User: The target is an immunity 52 family protein from Gammaproteobacteria, possibly a single domain: MRFEDGGALVAAIPDVKPIVIRVIQLAVELWPELDWCVLAPKDHYLRTKVFKDRQTVGWVGFCPHVLRAGDFPSADQLIDIPKRGTLIVSCPQVMDEGKRADVQRVAEIDIKLAELGYLPLFMN
The starting nanobody is: QVQLQESGGGLVQPGGSLRLSCAASGSTFSEYVFGWYRQPPGKQREWVATILSDGITYYADSVKGRFAISRDNAKNTVYLQMNDLKPEDTAVYYCNAHWEYRGSWGQGTQVTVSS

Backbone model:
Amino acid sequence: MRFEDGGALVAAIPDVKPIVIRVIQLAVELWPELDWCVLAPKDHYLRTKVFKDRQTVGWVGFCPHVLRAGDFPSADQLIDIPKRGTLIVSCPQVMDEGKRADVQRVAEIDIKLAELGYLPLFMN
Amino acid sequence: QVQLQESGGGLVQPGGSLRLSCAASGSTFSEYVFGWYRQPPGKQREWVATILSDGITYYADSVKGRFAISRDNAKNTVYLQMNDLKPEDTAVYYCNAHWEYRGSWGQGTQVTVSS
């Protein structure tokens, strides 16, 4: 899931973070075959994504593995989804790909996921 | 479409240095994220380094402190300075631009570290 001009729209919605978290949780629970789900600004894929050929955590991403909080000091939240994996909230607010702090959080999380073997390759 | 050409590989002794170049033609170079990747013999392609459009760099743990990625927007070129080379750095090295989310990998440039 990506957003473009909707990045400004998403940022304008009050309490959008809990809504996004709930939507992704529901998608993960209702779709057992879902192996990666992410909400990120579209320009992140073009300008700030560390890996060309791998997924990204983006702002809010689902990883189908149990994660240890100590491995992800840059993440805002790790939310356990029992028997499915972990929801990763990278930034405390909507990710801004123009803001260096947000970009660095996402980059560090993506790099660590890749090191653990948990960041899947894009399939075309 | 941006066309990318890697060069600068060769045979080098352990502890030596090489500088790889990635010349880009076409599109707006300065807006793109570039990465170096490598494929060791008989292994899958692995990430080496990334440079963002604003110049921030990231490195795989295996090359931190030894390799440096840089870019020269005036020359539309990305570089990989490789120092203190080890036999495990032997691989075909590829560069790629992230504006093209899908695409073929070029032929790359061979780096061989052998005593």
Where do they meet?

Expert: Mainly along target Tyr45 through Lys52, where a helix runs into a loop, and a helical face from Arg100 to Glu115. Binder Trp47, Thr50 and Tyr58 cover a hydrophobic patch of target Val50, Phe51, Ala107 and Ile111, while CDR3 meets target Lys52. Numbering is sequential along each chain, not an antibody scheme. All structures and binding effects here are predicted rather than measured. Each design alters the template, meaning the best binder so far.

User: What happens with Thr50 to Asp and Asp54 to Leu?

Expert: Predicted affinity falls sharply, and no reliable pose emerges. In CDR2, Thr50 lies against target Val50 and hydrogen-bonds to its backbone, whereas Asp54 has no consistent partner. Burying a charge at 50 is the likelier problem.

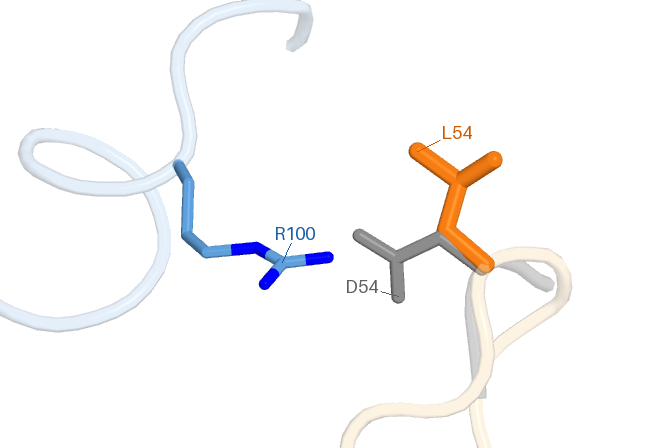
Asp54 to Leu is overlaid on the template pose near target Arg100, with the old side chain gray, the new orange and target residues blue. The close-ups each come from a single predicted structure, whose polar contacts are dashed; only those that persist from model to model count as bonds in the text.

User: And Val33 to Tyr, Ile56 to Val and Tyr58 to Lys?

Expert: This design scores far below the template, with its placement uncertain. Val33 in CDR1 originally touches target Arg47, and Ile56 in CDR2 touches target Arg100. Lysine may suit Tyr58's hydrophobic surroundings poorly, but no swap is isolated.

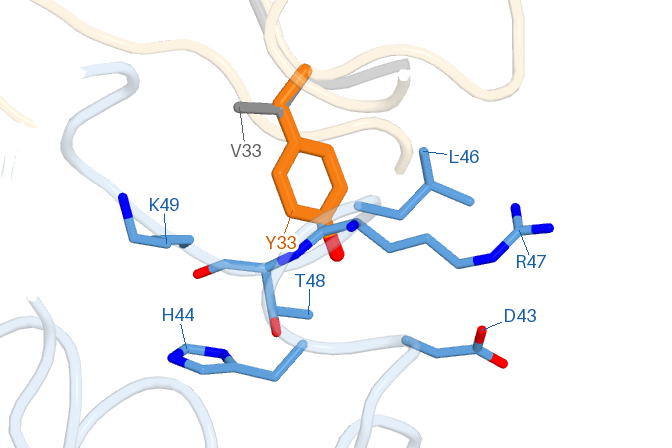
Val33 to Tyr is overlaid on the template pose near target Leu46, Arg47 and Lys49.

User: What about Val33 to Asn, His98 to Leu and Arg102 to Asp?

Expert: The calculation strongly disfavors them. Asn33 gains a hydrogen bond to target Arg47's backbone, and Asp102 a salt bridge to target Lys52. However, Leu98 in CDR3 loses histidine's hydrogen bonds to the target backbone at Lys49 and Lys52, which may outweigh both.

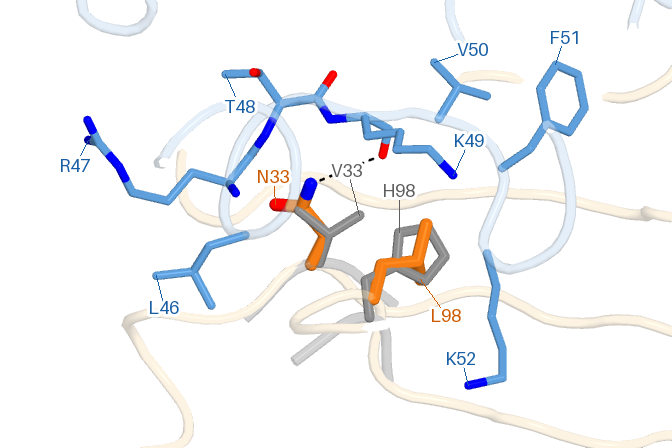
His98 to Leu and Val33 to Asn appear beside target Leu46 through Lys52.

User: Glu31 to Asn, Asp54 to His and Asn96 to Arg?

Expert: These are predicted to impair binding greatly. CDR1 loses Glu31's salt bridge to target Arg47, and Arg96 puts positive charge beside target Lys52, where asparagine offers a hydrogen bond. His54 only grazes the target. Poorer charge matching seems likely.

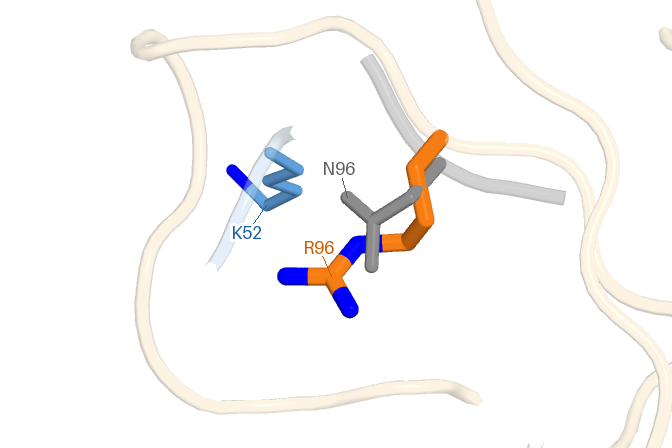
Asn96 to Arg is shown with target Lys52.

User: How do Thr28 to Ser and Arg102 to Asp fare?

Expert: Predicted affinity is about unchanged, so the template stays. Position 28 has no lasting contact, and 102 trades contact with target Asn124 for a backbone hydrogen bond to target Lys52. Asp102 therefore probably does not explain the earlier drop.

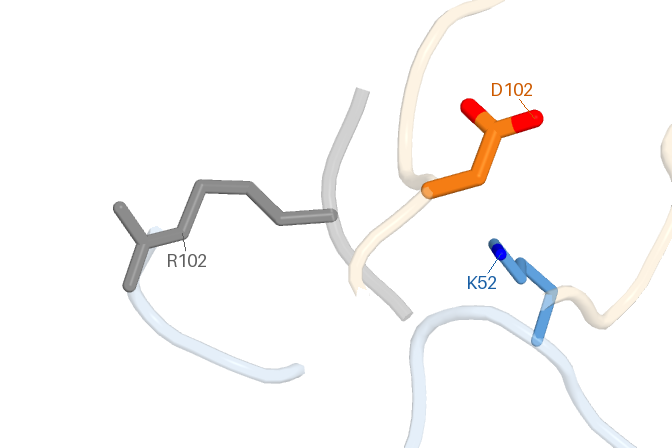
Arg102 to Asp appears near target Lys52, with the old binder overlaid on the new pose.

User: Val33 to Tyr with Tyr58 to Phe?

Expert: The pair scores far below the template. Phe58 retains the hydrophobic contacts, while Tyr33 spreads across target Leu46, Arg47 and Lys49. Binder His98 loses its bond to target Lys49 and contact with Phe51, suggesting that a bulky ring at 33 disturbs CDR3.

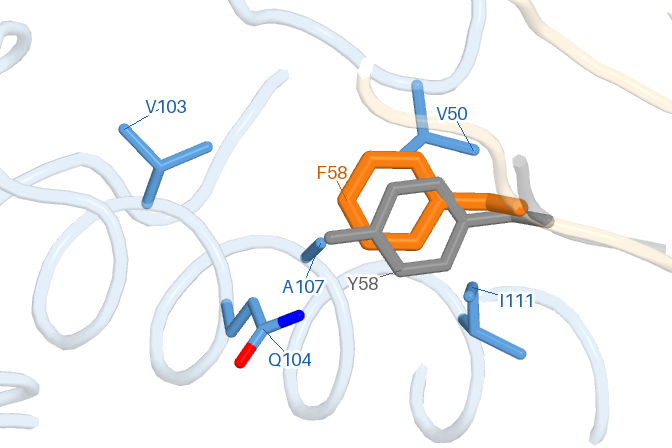
Tyr58 to Phe is shown with target Val50, Gln104, Ala107 and Ile111.

User: Tyr58 to Val with Arg102 to Lys?

Expert: Predicted affinity falls steeply, leaving no trustworthy pose. Valine may be too short to cover target Val50, Ala107 and Ile111 as the ring does, though the charge-preserving swap at 102 could contribute.

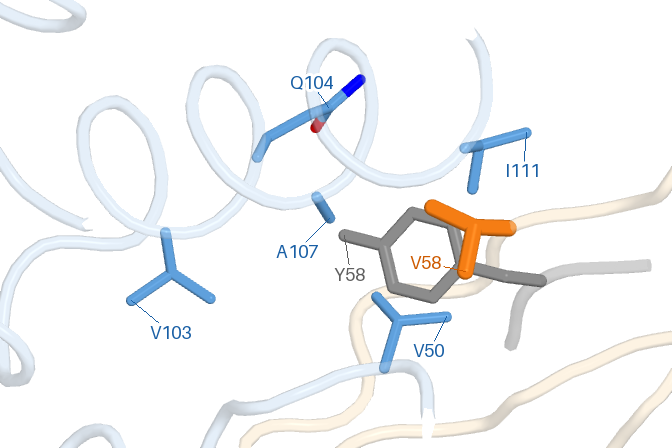
Tyr58 to Val appears with target Val50, Ala107 and Ile111.

User: What about Thr50 to Asp with Leu52 to Gln?

Expert: This is heavily disfavored by the calculation, and the complex is uncertain. Both swaps add polarity where CDR2 rests on target Val50 and Thr48. A second drop involving Asp50 casts suspicion on that charge without isolating it.

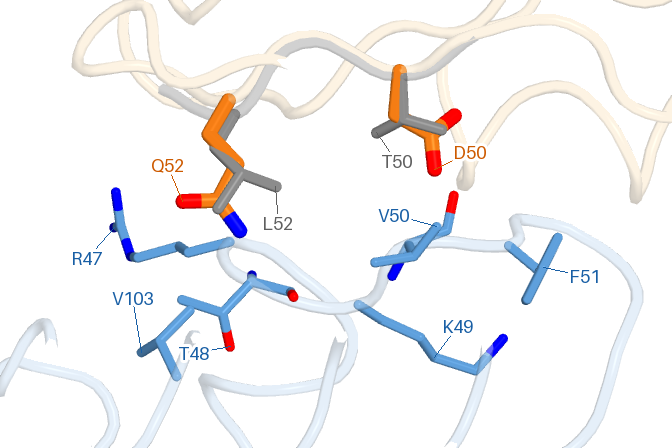
Leu52 to Gln and Thr50 to Asp are overlaid on the template pose near target Thr48 and Val50.

User: Ile56 to Leu, His98 to Tyr and Gly103 to Glu?

Expert: Predicted affinity rises, and this becomes the template. Tyr98 lies along target Leu46, Arg47, Lys49 and Lys52, keeping the Lys49 backbone bond. Glu103 reaches target Lys52, a suitable partner for an acid, and Leu56 still touches target Arg100. Binder Glu100 gains a backbone-to-backbone bond with target Leu46, although binder Tyr37 loses its bond to target Lys52. Broader CDR3 coverage plausibly explains the gain.

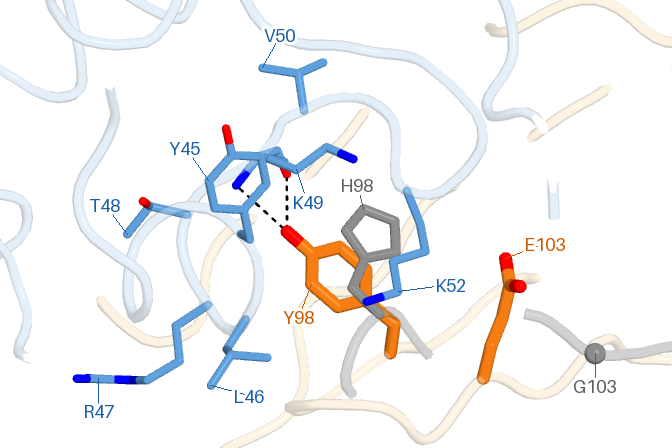
His98 to Tyr and Gly103 to Glu are shown with target Leu46, Arg47, Lys49 and Lys52.

User: Val33 to Gln and Glu100 to Gln?

Expert: That design scores far below the new template. Gln33 hydrogen-bonds to the target backbone at Lys49 and Val50, but Tyr98 loses hold of target Lys49, and position 100 loses its backbone bonds. Gln33 may compete with Tyr98.

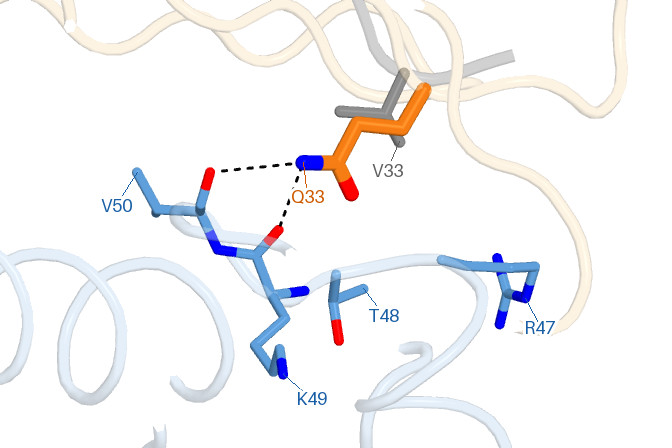
Val33 to Gln appears beside target Arg47 through Val50.

User: And Leu56 to Arg, Tyr98 to His and Glu100 to Asp?

Expert: Together they are predicted to impair binding severely. Arg56 adds hydrogen bonds but sits near the like charge of target Arg100. His98 touches only target Lys52, and Asp100 lacks the backbone bond to target Leu46. Repulsion and reduced coverage could both matter.

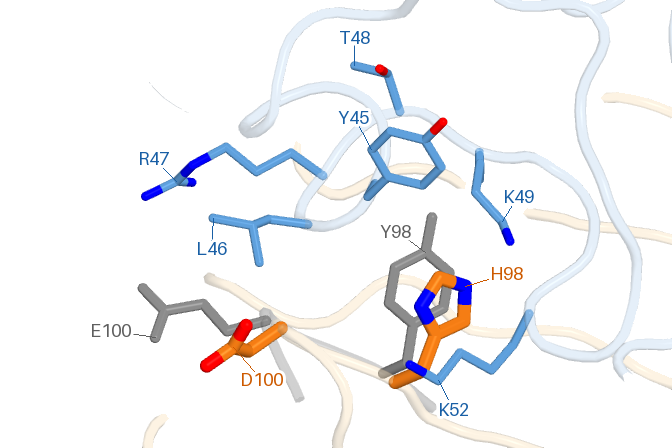
Tyr98 to His and Glu100 to Asp are shown with target Leu46, Lys49 and Lys52.

User: Thr50 to Phe, Glu100 to Leu and Tyr101 to Leu?

Expert: Computed affinity falls sharply, without a dependable pose. Phenylalanine may overcrowd the space beside target Val50, while the leucines replace CDR3 residues that rest on target Leu46.

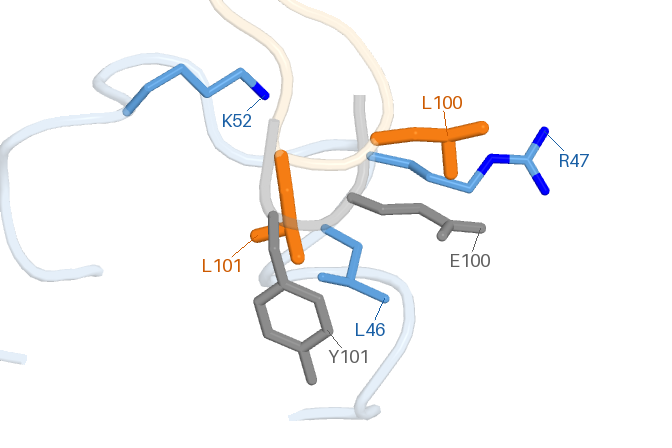
Glu100 to Leu and Tyr101 to Leu appear with target Leu46, Arg47 and Lys52.

User: Asp54 to Thr with Tyr58 to Phe?

Expert: The calculation favors this pair, making it the template. Thr54 gives up a salt bridge to target Arg100 but keeps a backbone hydrogen bond to it. Phe58 adds target Gln104 to its contacts, and Leu56 reaches target Val103. A closer fit against the helix may be responsible, and Tyr33 now looks the likelier cause of the earlier drop involving Phe58.

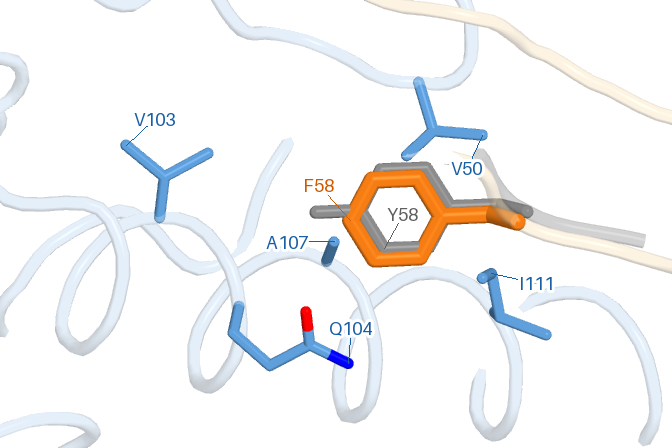
Tyr58 to Phe is shown beside target Val50, Val103, Gln104, Ala107 and Ile111.

User: Phe34 to Met with Arg102 to Asp?

Expert: This scores above the template and replaces it. Neither position, in CDR1 and CDR3 respectively, consistently touches the target before or after, so contacts do not explain the gain.

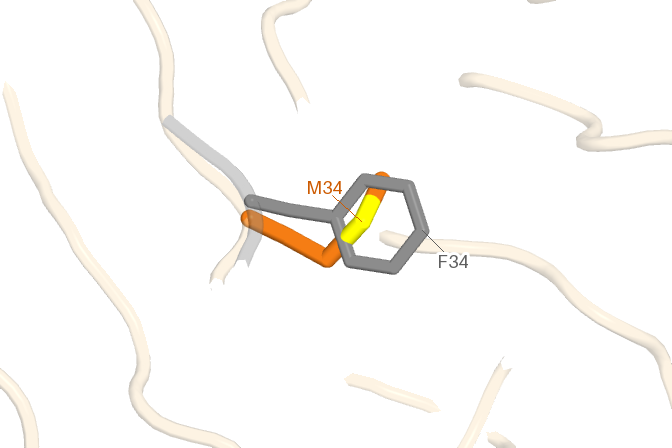
Phe34 to Met is shown with no target residue near enough to draw.

User: What about Val33 to Asn and Trp99 to Tyr?

Expert: The design scores about level with the template, which stays. Asn33 hydrogen-bonds to target Arg47's backbone, and either ring at 99 merely brushes target Leu46 and Arg47. Tolerance of Asn33 here points toward Leu98 in the earlier drop, though the template differs.

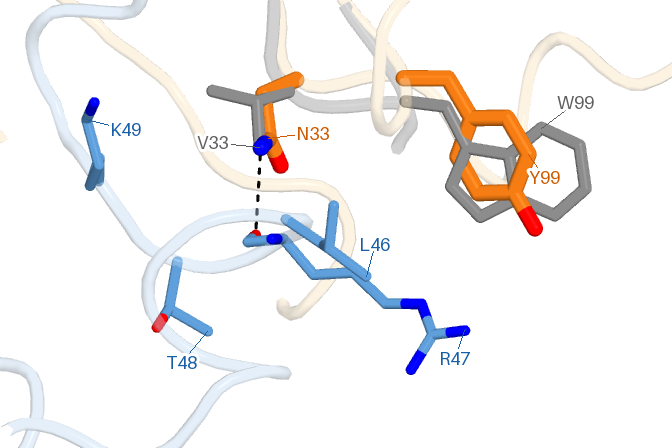
Val33 to Asn and Trp99 to Tyr appear beside target Leu46 through Lys49.

User: Val33 to Asn with Asn96 to Gln?

Expert: Predicted affinity hardly moves, and neither swap is kept. Asn33 again bonds to target Arg47, while Gln96 skims target Lys52. Tyr98 gains a bond to target Val50's backbone but no longer rests against Lys49, perhaps an even trade.

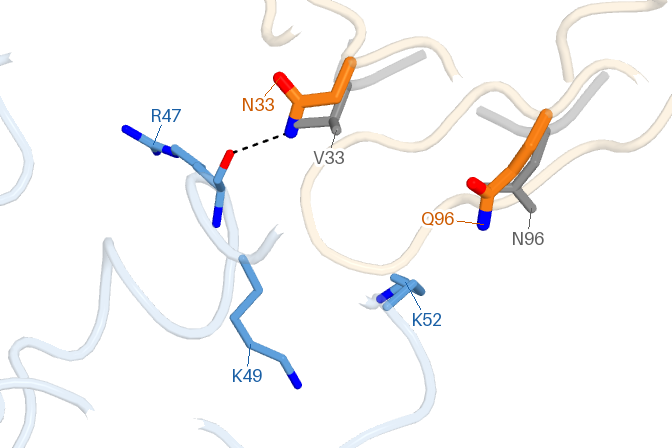
Val33 to Asn and Asn96 to Gln are shown with target Arg47, Lys49 and Lys52.

User: Leu56 to Glu, Phe58 to Asp and Glu100 to Met?

Expert: These are strongly disfavored by the calculation, with no reliable placement. Acids replace two hydrophobic residues facing the target helix, and methionine cannot reproduce Glu100's salt bridge to target Arg47. Any of these could be costly.

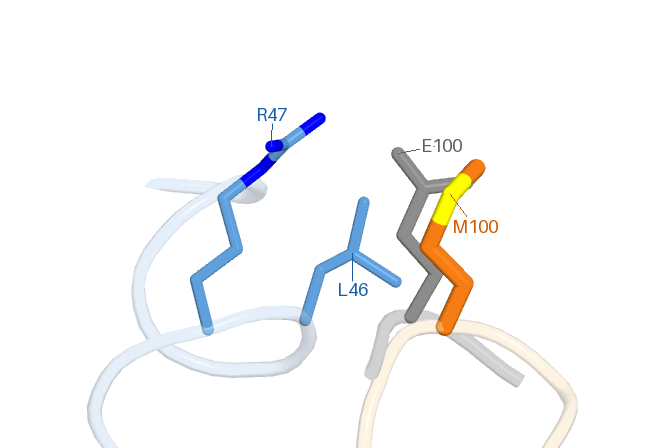
Glu100 to Met is overlaid on the template pose near target Leu46 and Arg47.

User: Which design is best overall?

Expert: The one carrying Met34, Thr54, Leu56, Phe58, Tyr98, Asp102 and Glu103. It scores far above the start, with a confidently predicted interface: QVQLQESGGGLVQPGGSLRLSCAASGSTFSEYVMGWYRQPPGKQREWVATILSTGLTFYADSVKGRFAISRDNAKNTVYLQMNDLKPEDTAVYYCNAYWEYDESWGQGTQVTVSS

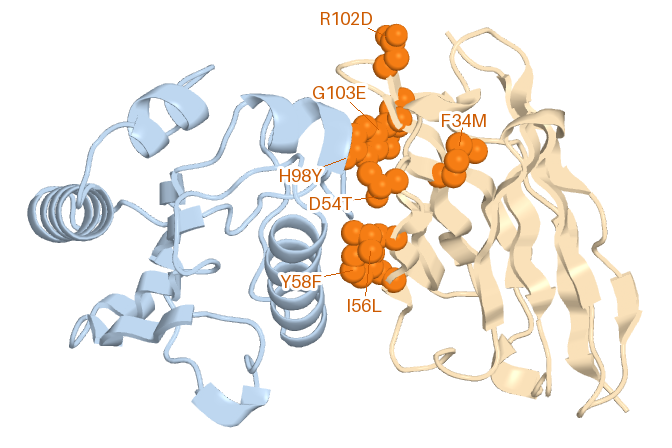
The whole complex shows the target in pale blue, the binder in pale orange and changed side chains as orange spheres.

User: What does this target want from a binder?

Expert: The predictions favor hydrophobic cover around target Val50 and the neighboring helix: binder Trp47, small Thr50, Leu56 and an aromatic ring at 58. Along target Leu46 through Lys52, they favor a CDR3 combining rings, backbone hydrogen bonds and acids, with Tyr98 spanning the stretch, Tyr101 on target Leu46, Glu100 pairing with target Arg47 and Glu103 beside target Lys52.

They disfavor designs with charge or bulk at binder position 50, charge at 56, a nonaromatic residue at 58, tyrosine or glutamine at 33, or arginine at 96. Because the swaps come in groups, these individual preferences remain inferences.